The starting design is an 82-residue minibinder, modelled with two strands and two helices against a DUF5666 domain-containing protein from Thalassolituus sp. UBA2009.

Target: QSALQAGVMVEVEGVVGTDGVLLAEEIEFEEAPEIELEGVVQATTENTLTVMGITINADLRTRVRDDRDDEVYFNLSMLQPGDYVELLLEETTAGQYRAQLLERVDASNKVELKAPVSAIDLSAGTVVFLGLTLDVSAQDPSMLSSLVSGSMVEIEGSFDGQVLIVQSMEIDD

Starting design: GKFKKGIIFQLVFIDKETGKIIAFEQLFFSEKTTLEQVEKGLEKIKEQNEKVKGVDEFVEKIKKFIKENFDKIKAFAKLLAQ

A model of the two together, with the target as the first chain:
Amino acid sequence: QSALQAGVMVEVEGVVGTDGVLLAEEIEFEEAPEIELEGVVQATTENTLTVMGITINADLRTRVRDDRDDEVYFNLSMLQPGDYVELLLEETTAGQYRAQLLERVDASNKVELKAPVSAIDLSAGTVVFLGLTLDVSAQDPSMLSSLVSGSMVEIEGSFDGQVLIVQSMEIDD
Amino acid sequence: GKFKKGIIFQLVFIDKETGKIIAFEQLFFSEKTTLEQVEKGLEKIKEQNEKVKGVDEFVEKIKKFIKENFDKIKAFAKLLAQ
């Protein structure tokens, strides 16, 4: 019979206190640009969620927070289809995503996203963004011509349940 | 940026003989969080882990720690929100 042990770790924005003493420090990271996604939760499982048709994995290191109802105790099992979330993702392998941070927030009709583009087709006016083929033909032609595969872009738009409509797009360094 | 800053309390329940994490619970609060909200969250954690030996005593220790340090904790949360 194993004996169970409980411990407390306190983390304040990247600082982990292991003895129950609160620590607050500013930590600067050298980091690659991170993927930001938001939208309505379409489905959940024990360790995944689906947003805009993208399946996102979560694990015990995923930070899960509630800013809609300010629930102090909030985890993935409390998230329901129809909830609106903002996500900070990492791509673990091509097309596979893990949530670093999940925050339930008030719903918005305007989604804000940040990710790299691929499969740029200027003649069709399309790019691939998080596995989605987006119509970007209404965007600034000079900006579009400067895109290369892997360019980080910020997109504002609306999601109608199946299609992400791009309203604006900017290159993020 | 986009995500609100605050303080995360991570309660880790470990099998003492294997060192393996049995359960992992999180509380998050910001400069606006009240002590009552924290205590409610801790009661929910206790309920979810009622089979863990000593969870009642452990949760009461955490509640006492947060209560005794609440002004300092809120000051840190306020600083982070800047």

The binder's first strand pairs with the target's N-terminal stretch, its second runs past target Val72 and Tyr73, and a loop rests near target Leu88. All structures and effects here come from computation, with no experiment behind them. Substitutions are always in the binder, and the parent is the best design so far.

## Mutant 1

Lys4 to Ala removes a salt bridge with target Asp67, and Glu25 to Asp shortens a side chain hydrogen-bonded to target Tyr73. The mutant is predicted to bind far worse. It finds no reliable placement, and either lost reach could be responsible.

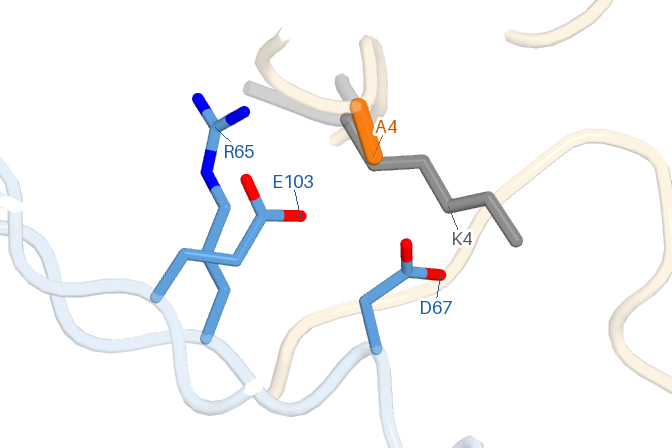
Lys4 to Ala near target Arg65, Asp67 and Glu103, with the old side chain gray, the new one orange and target residues blue. Here and below, any dashes link polar atoms that lie close in one sampled model; the text goes by what most predictions agree on, which may be fewer bonds.

## Mutant 2

Phe3 to Gly strips away a ring lying against target Glu86, Leu87, Leu88, Leu101 and Glu103, while Ile22 to Thr alters a contact with target Leu4. Predicted binding is far worse, with no dependable docking. Both substitutions sacrifice hydrophobic surface, a plausible cause.

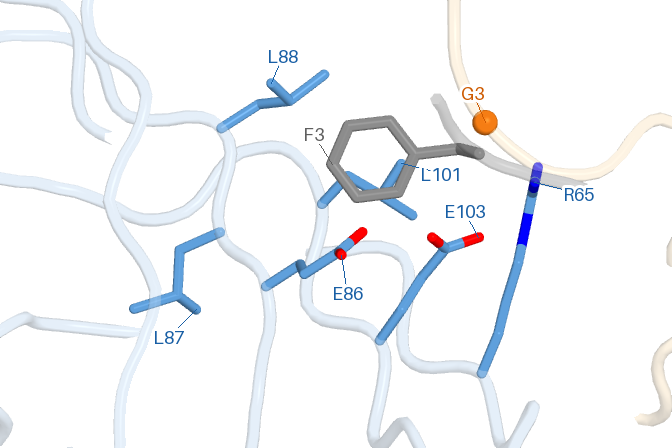
Phe3 to Gly near target Leu87, Leu88 and Leu101.

## Mutant 3

Phe3 to Ala comes with Lys16 to Arg, Gln26 to Glu and Phe76 to Lys. The last three originally touch target Ala3, the Thr62 and Val64 backbone, and Leu22 and Ala24, respectively. This one is also predicted to bind far worse, and its position is uncertain. Losing Phe3 is again a suspect, though not isolated.

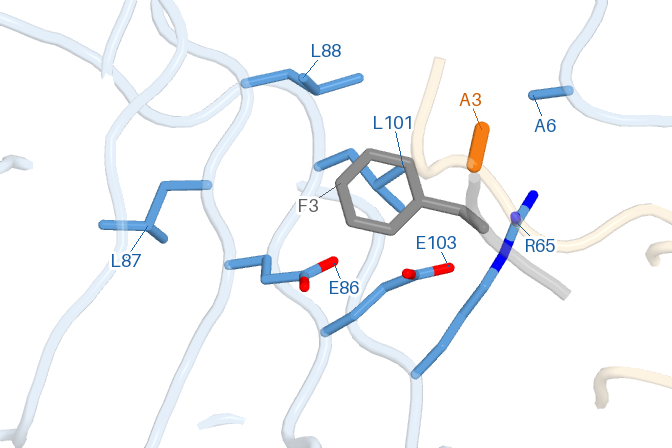
Phe3 to Ala near target Leu87, Leu88 and Leu101.

## Mutant 4

Phe29 to Tyr changes a residue without lasting target contact, and Gln37 to His one that grazes target Asp70 and Val72. The pair is predicted to bind far worse, without a settled pose. These sparse contacts don't explain why.

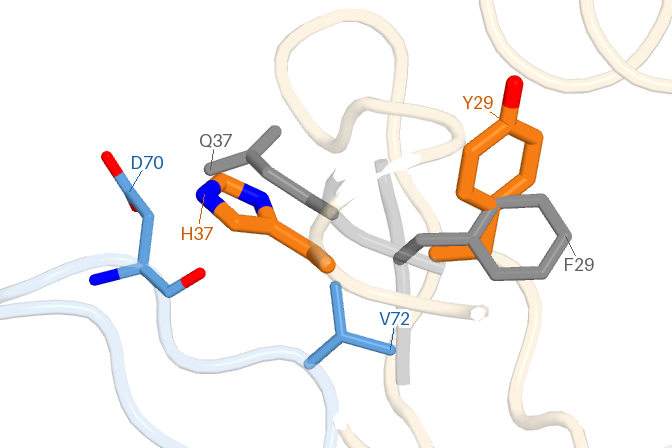
Gln37 to His and Phe29 to Tyr, overlaid on the parent's pose, with target Asp70 and Val72.

## Mutant 5

Here the substitutions are Glu17 to Met (beside target Ser2), Leu27 to Ile (against target Val72 and Tyr73), Phe29 to His (no stable contact) and Phe58 to Leu (over target Ala6 through Val8). The combination is predicted to bind far worse. With no trustworthy complex, the cause stays open.

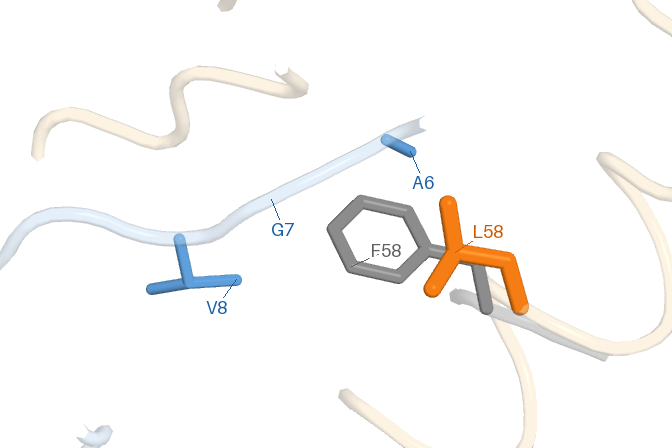
Phe58 to Leu, overlaid on the parent's pose, with target Ala6, Gly7 and Val8.

## Mutant 6

Phe13 to Thr removes a ring from target Ala6, and Phe28 to Arg removes another from target Arg65. Binding is predicted to be far worse, and no clear pose emerges. Placing arginine beside arginine may add repulsion to the lost packing.

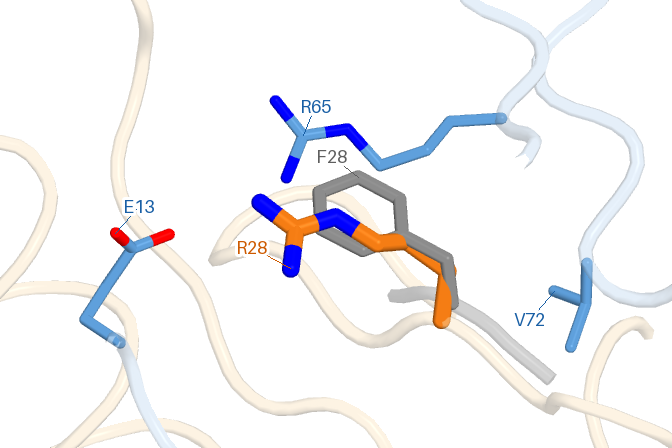
Phe28 to Arg, overlaid on the parent's pose, with target Arg65 and Val72.

## Mutant 7

Ile8 to Glu and Ile14 to Tyr change first-strand residues whose backbones pair with target Glu11 and Gln5; Ile8 also touches target Arg63. The mutant is predicted to bind about as well, so the parent stays. Glu8 forms a salt bridge with target Arg63 and Tyr14 hydrogen-bonds to target Glu13, perhaps just offsetting the lost backbone bonds.

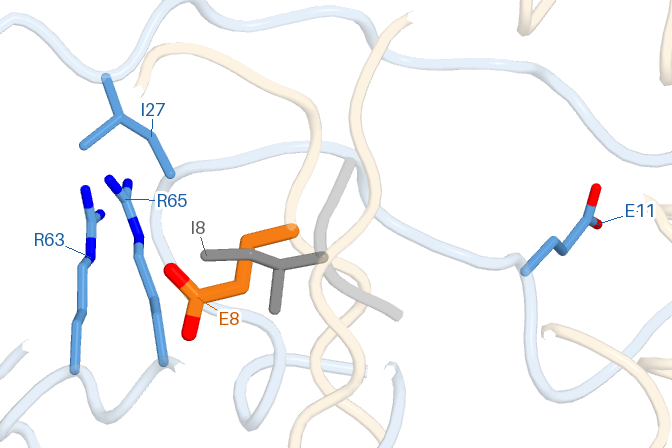
Ile8 to Glu near target Glu11, Arg63 and Arg65.

## Mutant 8

Gln10 to Phe replaces a residue that pairs with target Met9 and hydrogen-bonds to target Glu11. Gln48 to His changes a first-helix contact with target Tyr73. The mutant is predicted to bind better and becomes the parent. Phe10 keeps the backbone bond and spreads across target Met9, Glu11 and Arg63, while His48 only brushes the tyrosine. The ring's broader coverage is the likelier contributor.

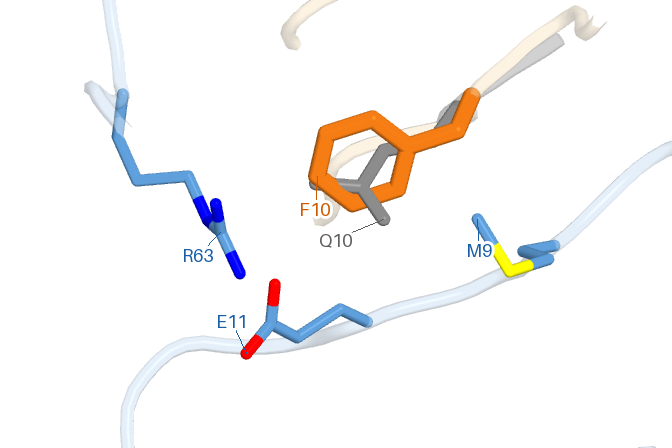
Gln10 to Phe near target Met9, Glu11 and Arg63.

## Mutant 9

Phe3 to Tyr adds a hydroxyl near target Leu88, and Leu27 to Glu puts charge against target Val72 and Tyr73. Phe76 to Val and Leu80 to Met alter second-helix contacts around target Val12. Together they are predicted to bind far worse, with no credible docking. Polar groups may suit those first two hydrophobic sites poorly.

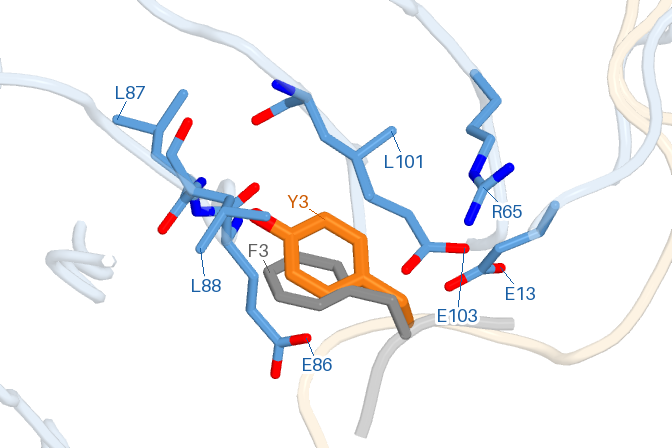
Phe3 to Tyr, overlaid on the parent's pose, with target Leu87, Leu88 and Leu101.

## Mutant 10

Ile8 to Tyr, beside target Arg63, accompanies three second-strand substitutions: Ala23 to Lys, Glu25 to Gly and Gln26 to Asn. Ala23 has no regular contact, Glu25 bonds to target Tyr73, and Gln26 to the target backbone at Thr62 and Val64. This mutant is predicted to bind better, and all four carry forward.

The binder shifts. Tyr8 lies against target Arg63 and Arg65, Lys23 bonds to the target backbone at Leu60 and Thr62, and Asn26 keeps the Val64 bond while pairing its backbone with target Phe74. Gly25 makes little contact, but may let the strand approach more closely.

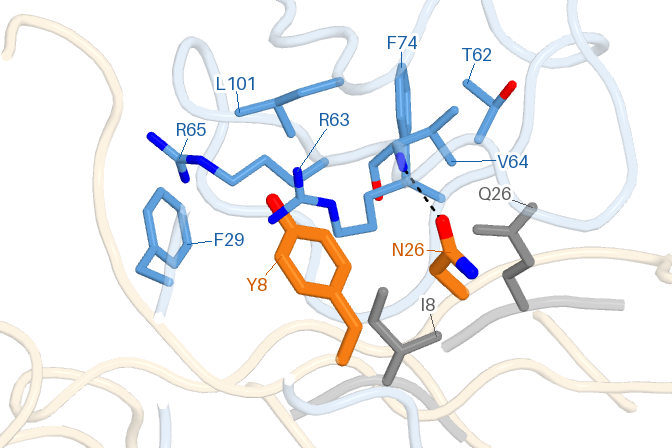
Ile8 to Tyr and Gln26 to Asn near target Arg63, Val64, Arg65 and Phe74.

## Mutant 11

Lys16 to Glu reverses a charge by target Ala3 and Gln5, Asn26 to Gln lengthens the residue at target Val64, and Ala81 to Lys lies off the interface. The prediction is far worse binding. Gln26 keeps the hydrogen bonds, while Glu16 loses target Gln5 and binder Lys2 loses its bond to target Glu112. These modest changes hardly explain the drop.

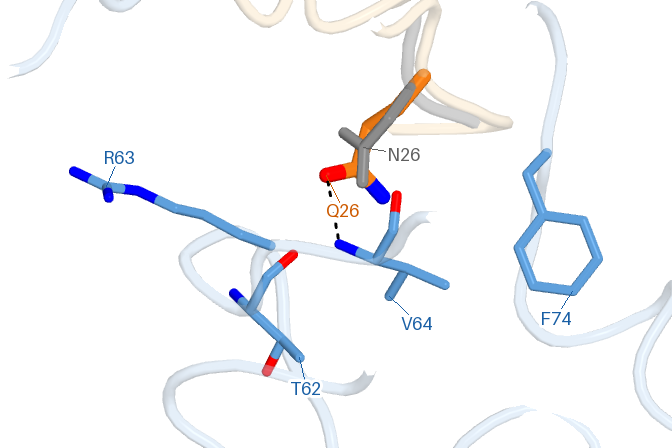
Asn26 to Gln near target Arg63, Val64 and Phe74.

## Mutant 12

Tyr8 to Glu removes the ring from target Arg63 and Arg65. Val12 to Pro and Phe58 to Lys change residues sitting against target Gly7. The mutant is predicted to bind worse. In a shifted pose, Glu8 forms salt bridges with both arginines but approaches target Glu25. Proline lacks a backbone NH, which probably explains the lost pairing with target Gly7.

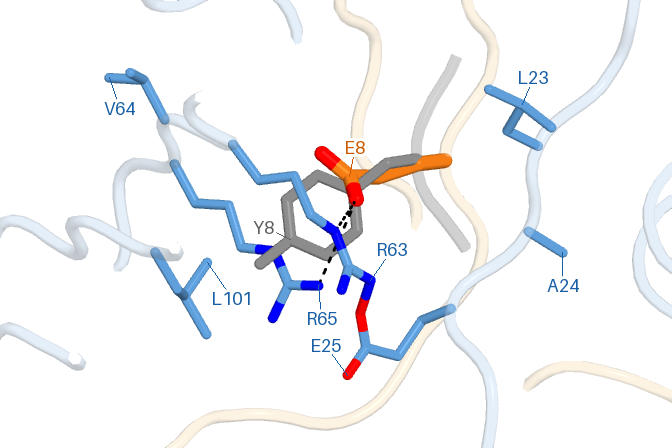
Tyr8 to Glu near target Glu25, Arg63 and Arg65.

## Mutant 13

Lys4 to Asp flips a charge lying against target Arg65 and bridging to target Asp67. Gly25 to Ser is at the fringe of target Tyr73 through Asn75, and Phe76 to Ala at a site now without steady contact. Predicted binding is essentially unchanged, and the parent stays. The pose moves and Asp4 bonds to target Arg65 through its backbone; relieved repulsion may balance the lost salt bridge.

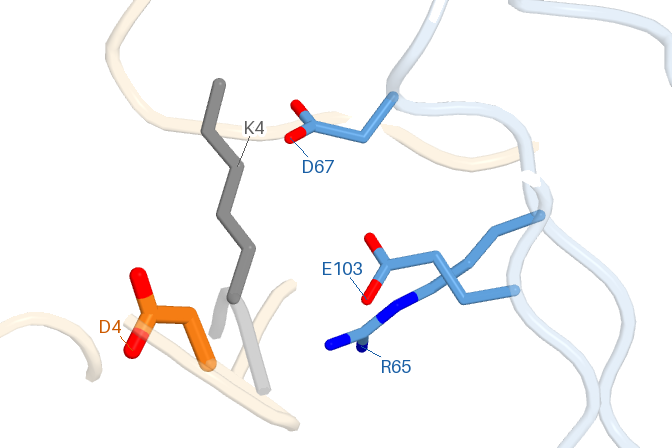
Lys4 to Asp near target Arg65, Asp67 and Glu103.

## Mutant 14

Gly6 to Leu enlarges a loop residue with no persistent contact, and Ile7 to Phe one that skims target Val10. The mutant is predicted to bind far worse and cannot be placed reliably. The loop may need glycine's flexibility, though the contacts don't show this.

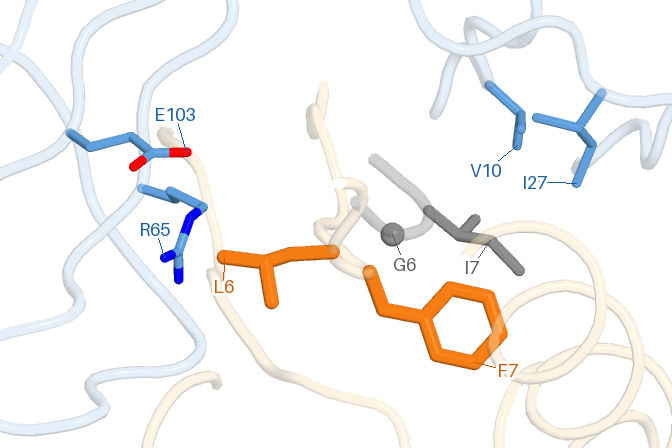
Gly6 to Leu and Ile7 to Phe, overlaid on the parent's pose, with target Val10 and Arg65.

## Mutant 15

Val12 to Ile, against target Gly7 and Met9, joins Glu17 to Thr, just reaching target Ala3, and Leu80 to Phe, currently without stable contact. The mutant is predicted to bind about the same and is not kept. Ile12 reproduces valine's contacts, and Phe80 reaches target Val12 and Glu13 without evident benefit.

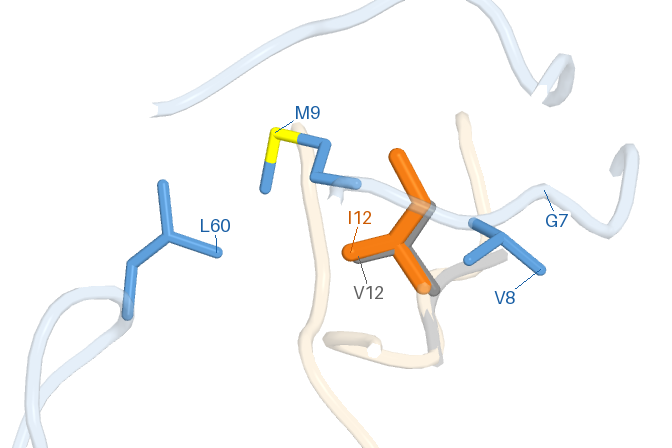
Val12 to Ile near target Gly7, Val8 and Met9.

## Mutant 16

Val12 to Ile returns, with Glu50 to Pro in a loop clear of the target and Phe58 to Asn over target Ala6 through Val8. This combination is predicted to bind better and becomes the parent. The binder repositions, and none of the three keeps a steady target contact, so their contacts don't explain the gain. Since Ile12 brought no gain in mutant 15, the other two, or the combination, may matter more.

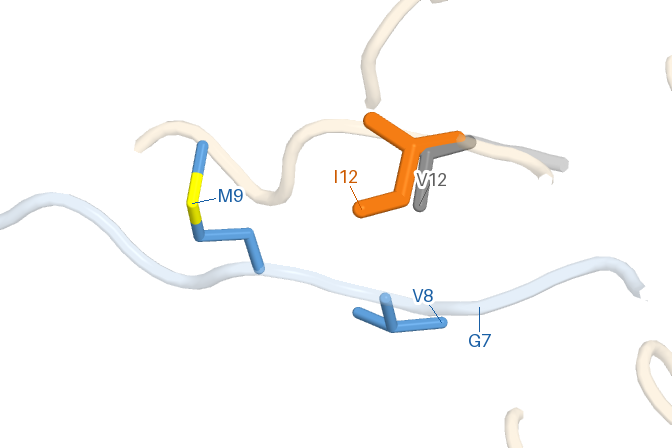
Val12 to Ile beside target Gly7, Val8 and Met9.

## Mutant 17

Gln37 to Glu charges a residue lightly touching target Asp70 and Val72, while Gln82 to Asn shortens the free C-terminal residue. The mutant is predicted to bind worse. The pose shifts and Glu37 sits near target Asp70, suggesting repulsion between the acids.

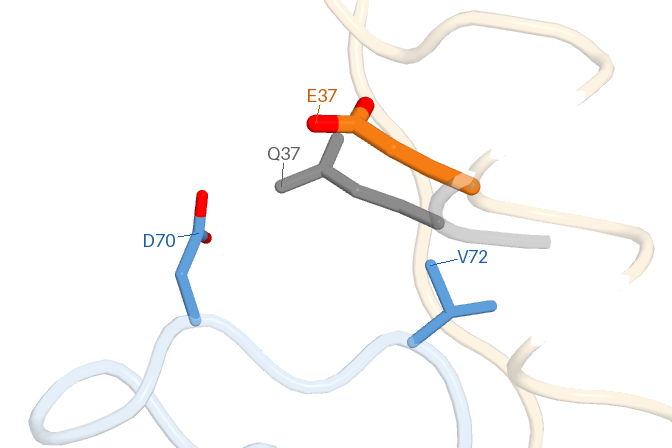
Gln37 to Glu near target Asp70 and Val72.

## Mutant 18

Tyr8 to Glu takes the ring off target Arg63, Arg65 and Leu101, and Ile12 to Pro changes a residue now out of contact. Gly25 to Asp and Asn26 to Gln alter residues whose backbones bond to target Asn75 and Phe74. Far worse binding is predicted. In the shifted complex, Glu8 bridges to both arginines and Asp25 bonds to target Tyr73, but both second-strand backbone bonds disappear. The new polar contacts apparently cannot replace those bonds and the ring.

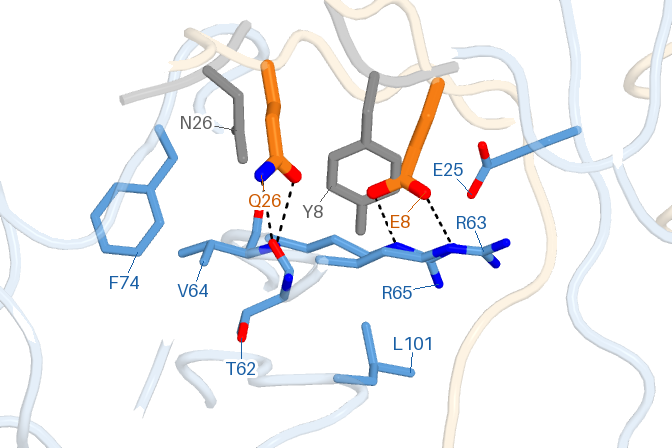
Tyr8 to Glu and Asn26 to Gln near target Arg63, Val64, Arg65 and Phe74.

## The final design

Mutant 16 is the best overall, predicted to bind far better than the start and with a confidently modelled interface. It carries Tyr8, Phe10, Ile12, Lys23, Gly25, Asn26, His48, Pro50 and Asn58.

Final design: GKFKKGIYFFLIFIDKETGKIIKFGNLFFSEKTTLEQVEKGLEKIKEHNPKVKGVDENVEKIKKFIKENFDKIKAFAKLLAQ

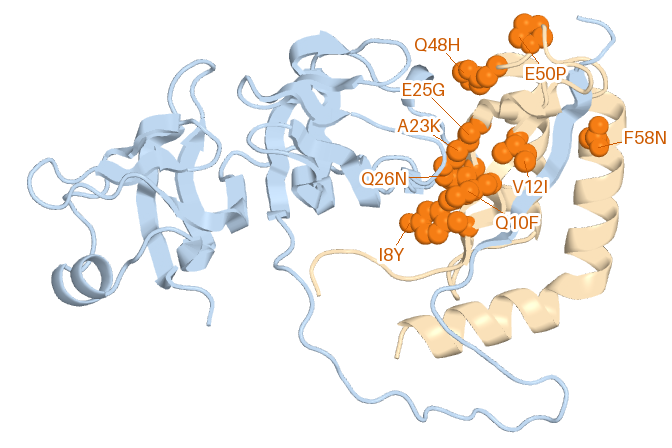
The final complex, with the target pale blue, the binder pale orange and side chains that differ from the start as orange spheres.

No substitution was tested alone, so these preferences are inferences. The predictions favor aromatic rings over the target's arginines: binder Tyr8, Phe10 and Phe28 together cover target Arg61, Arg63 and Arg65. They also favor Phe3 against target Leu87, Leu88 and Leu101, since every mutant replacing it fares far worse.

Along the second strand, they favor backbone bonding to target Val72 through Asn75, with a small residue at binder position 25, Asn26 reaching target Val64 and Lys23 reaching target Thr62. Binder Leu11, Leu27, Ile45 and His48 supply hydrophobic and ring surfaces around target Tyr73. The first strand's original pairing with the target's N-terminal stretch appears dispensable.

The predictions argue against proline at binder position 12, bulk at 6 and 7, an acid near target Asp70, and trading the ring at position 8 for salt bridges.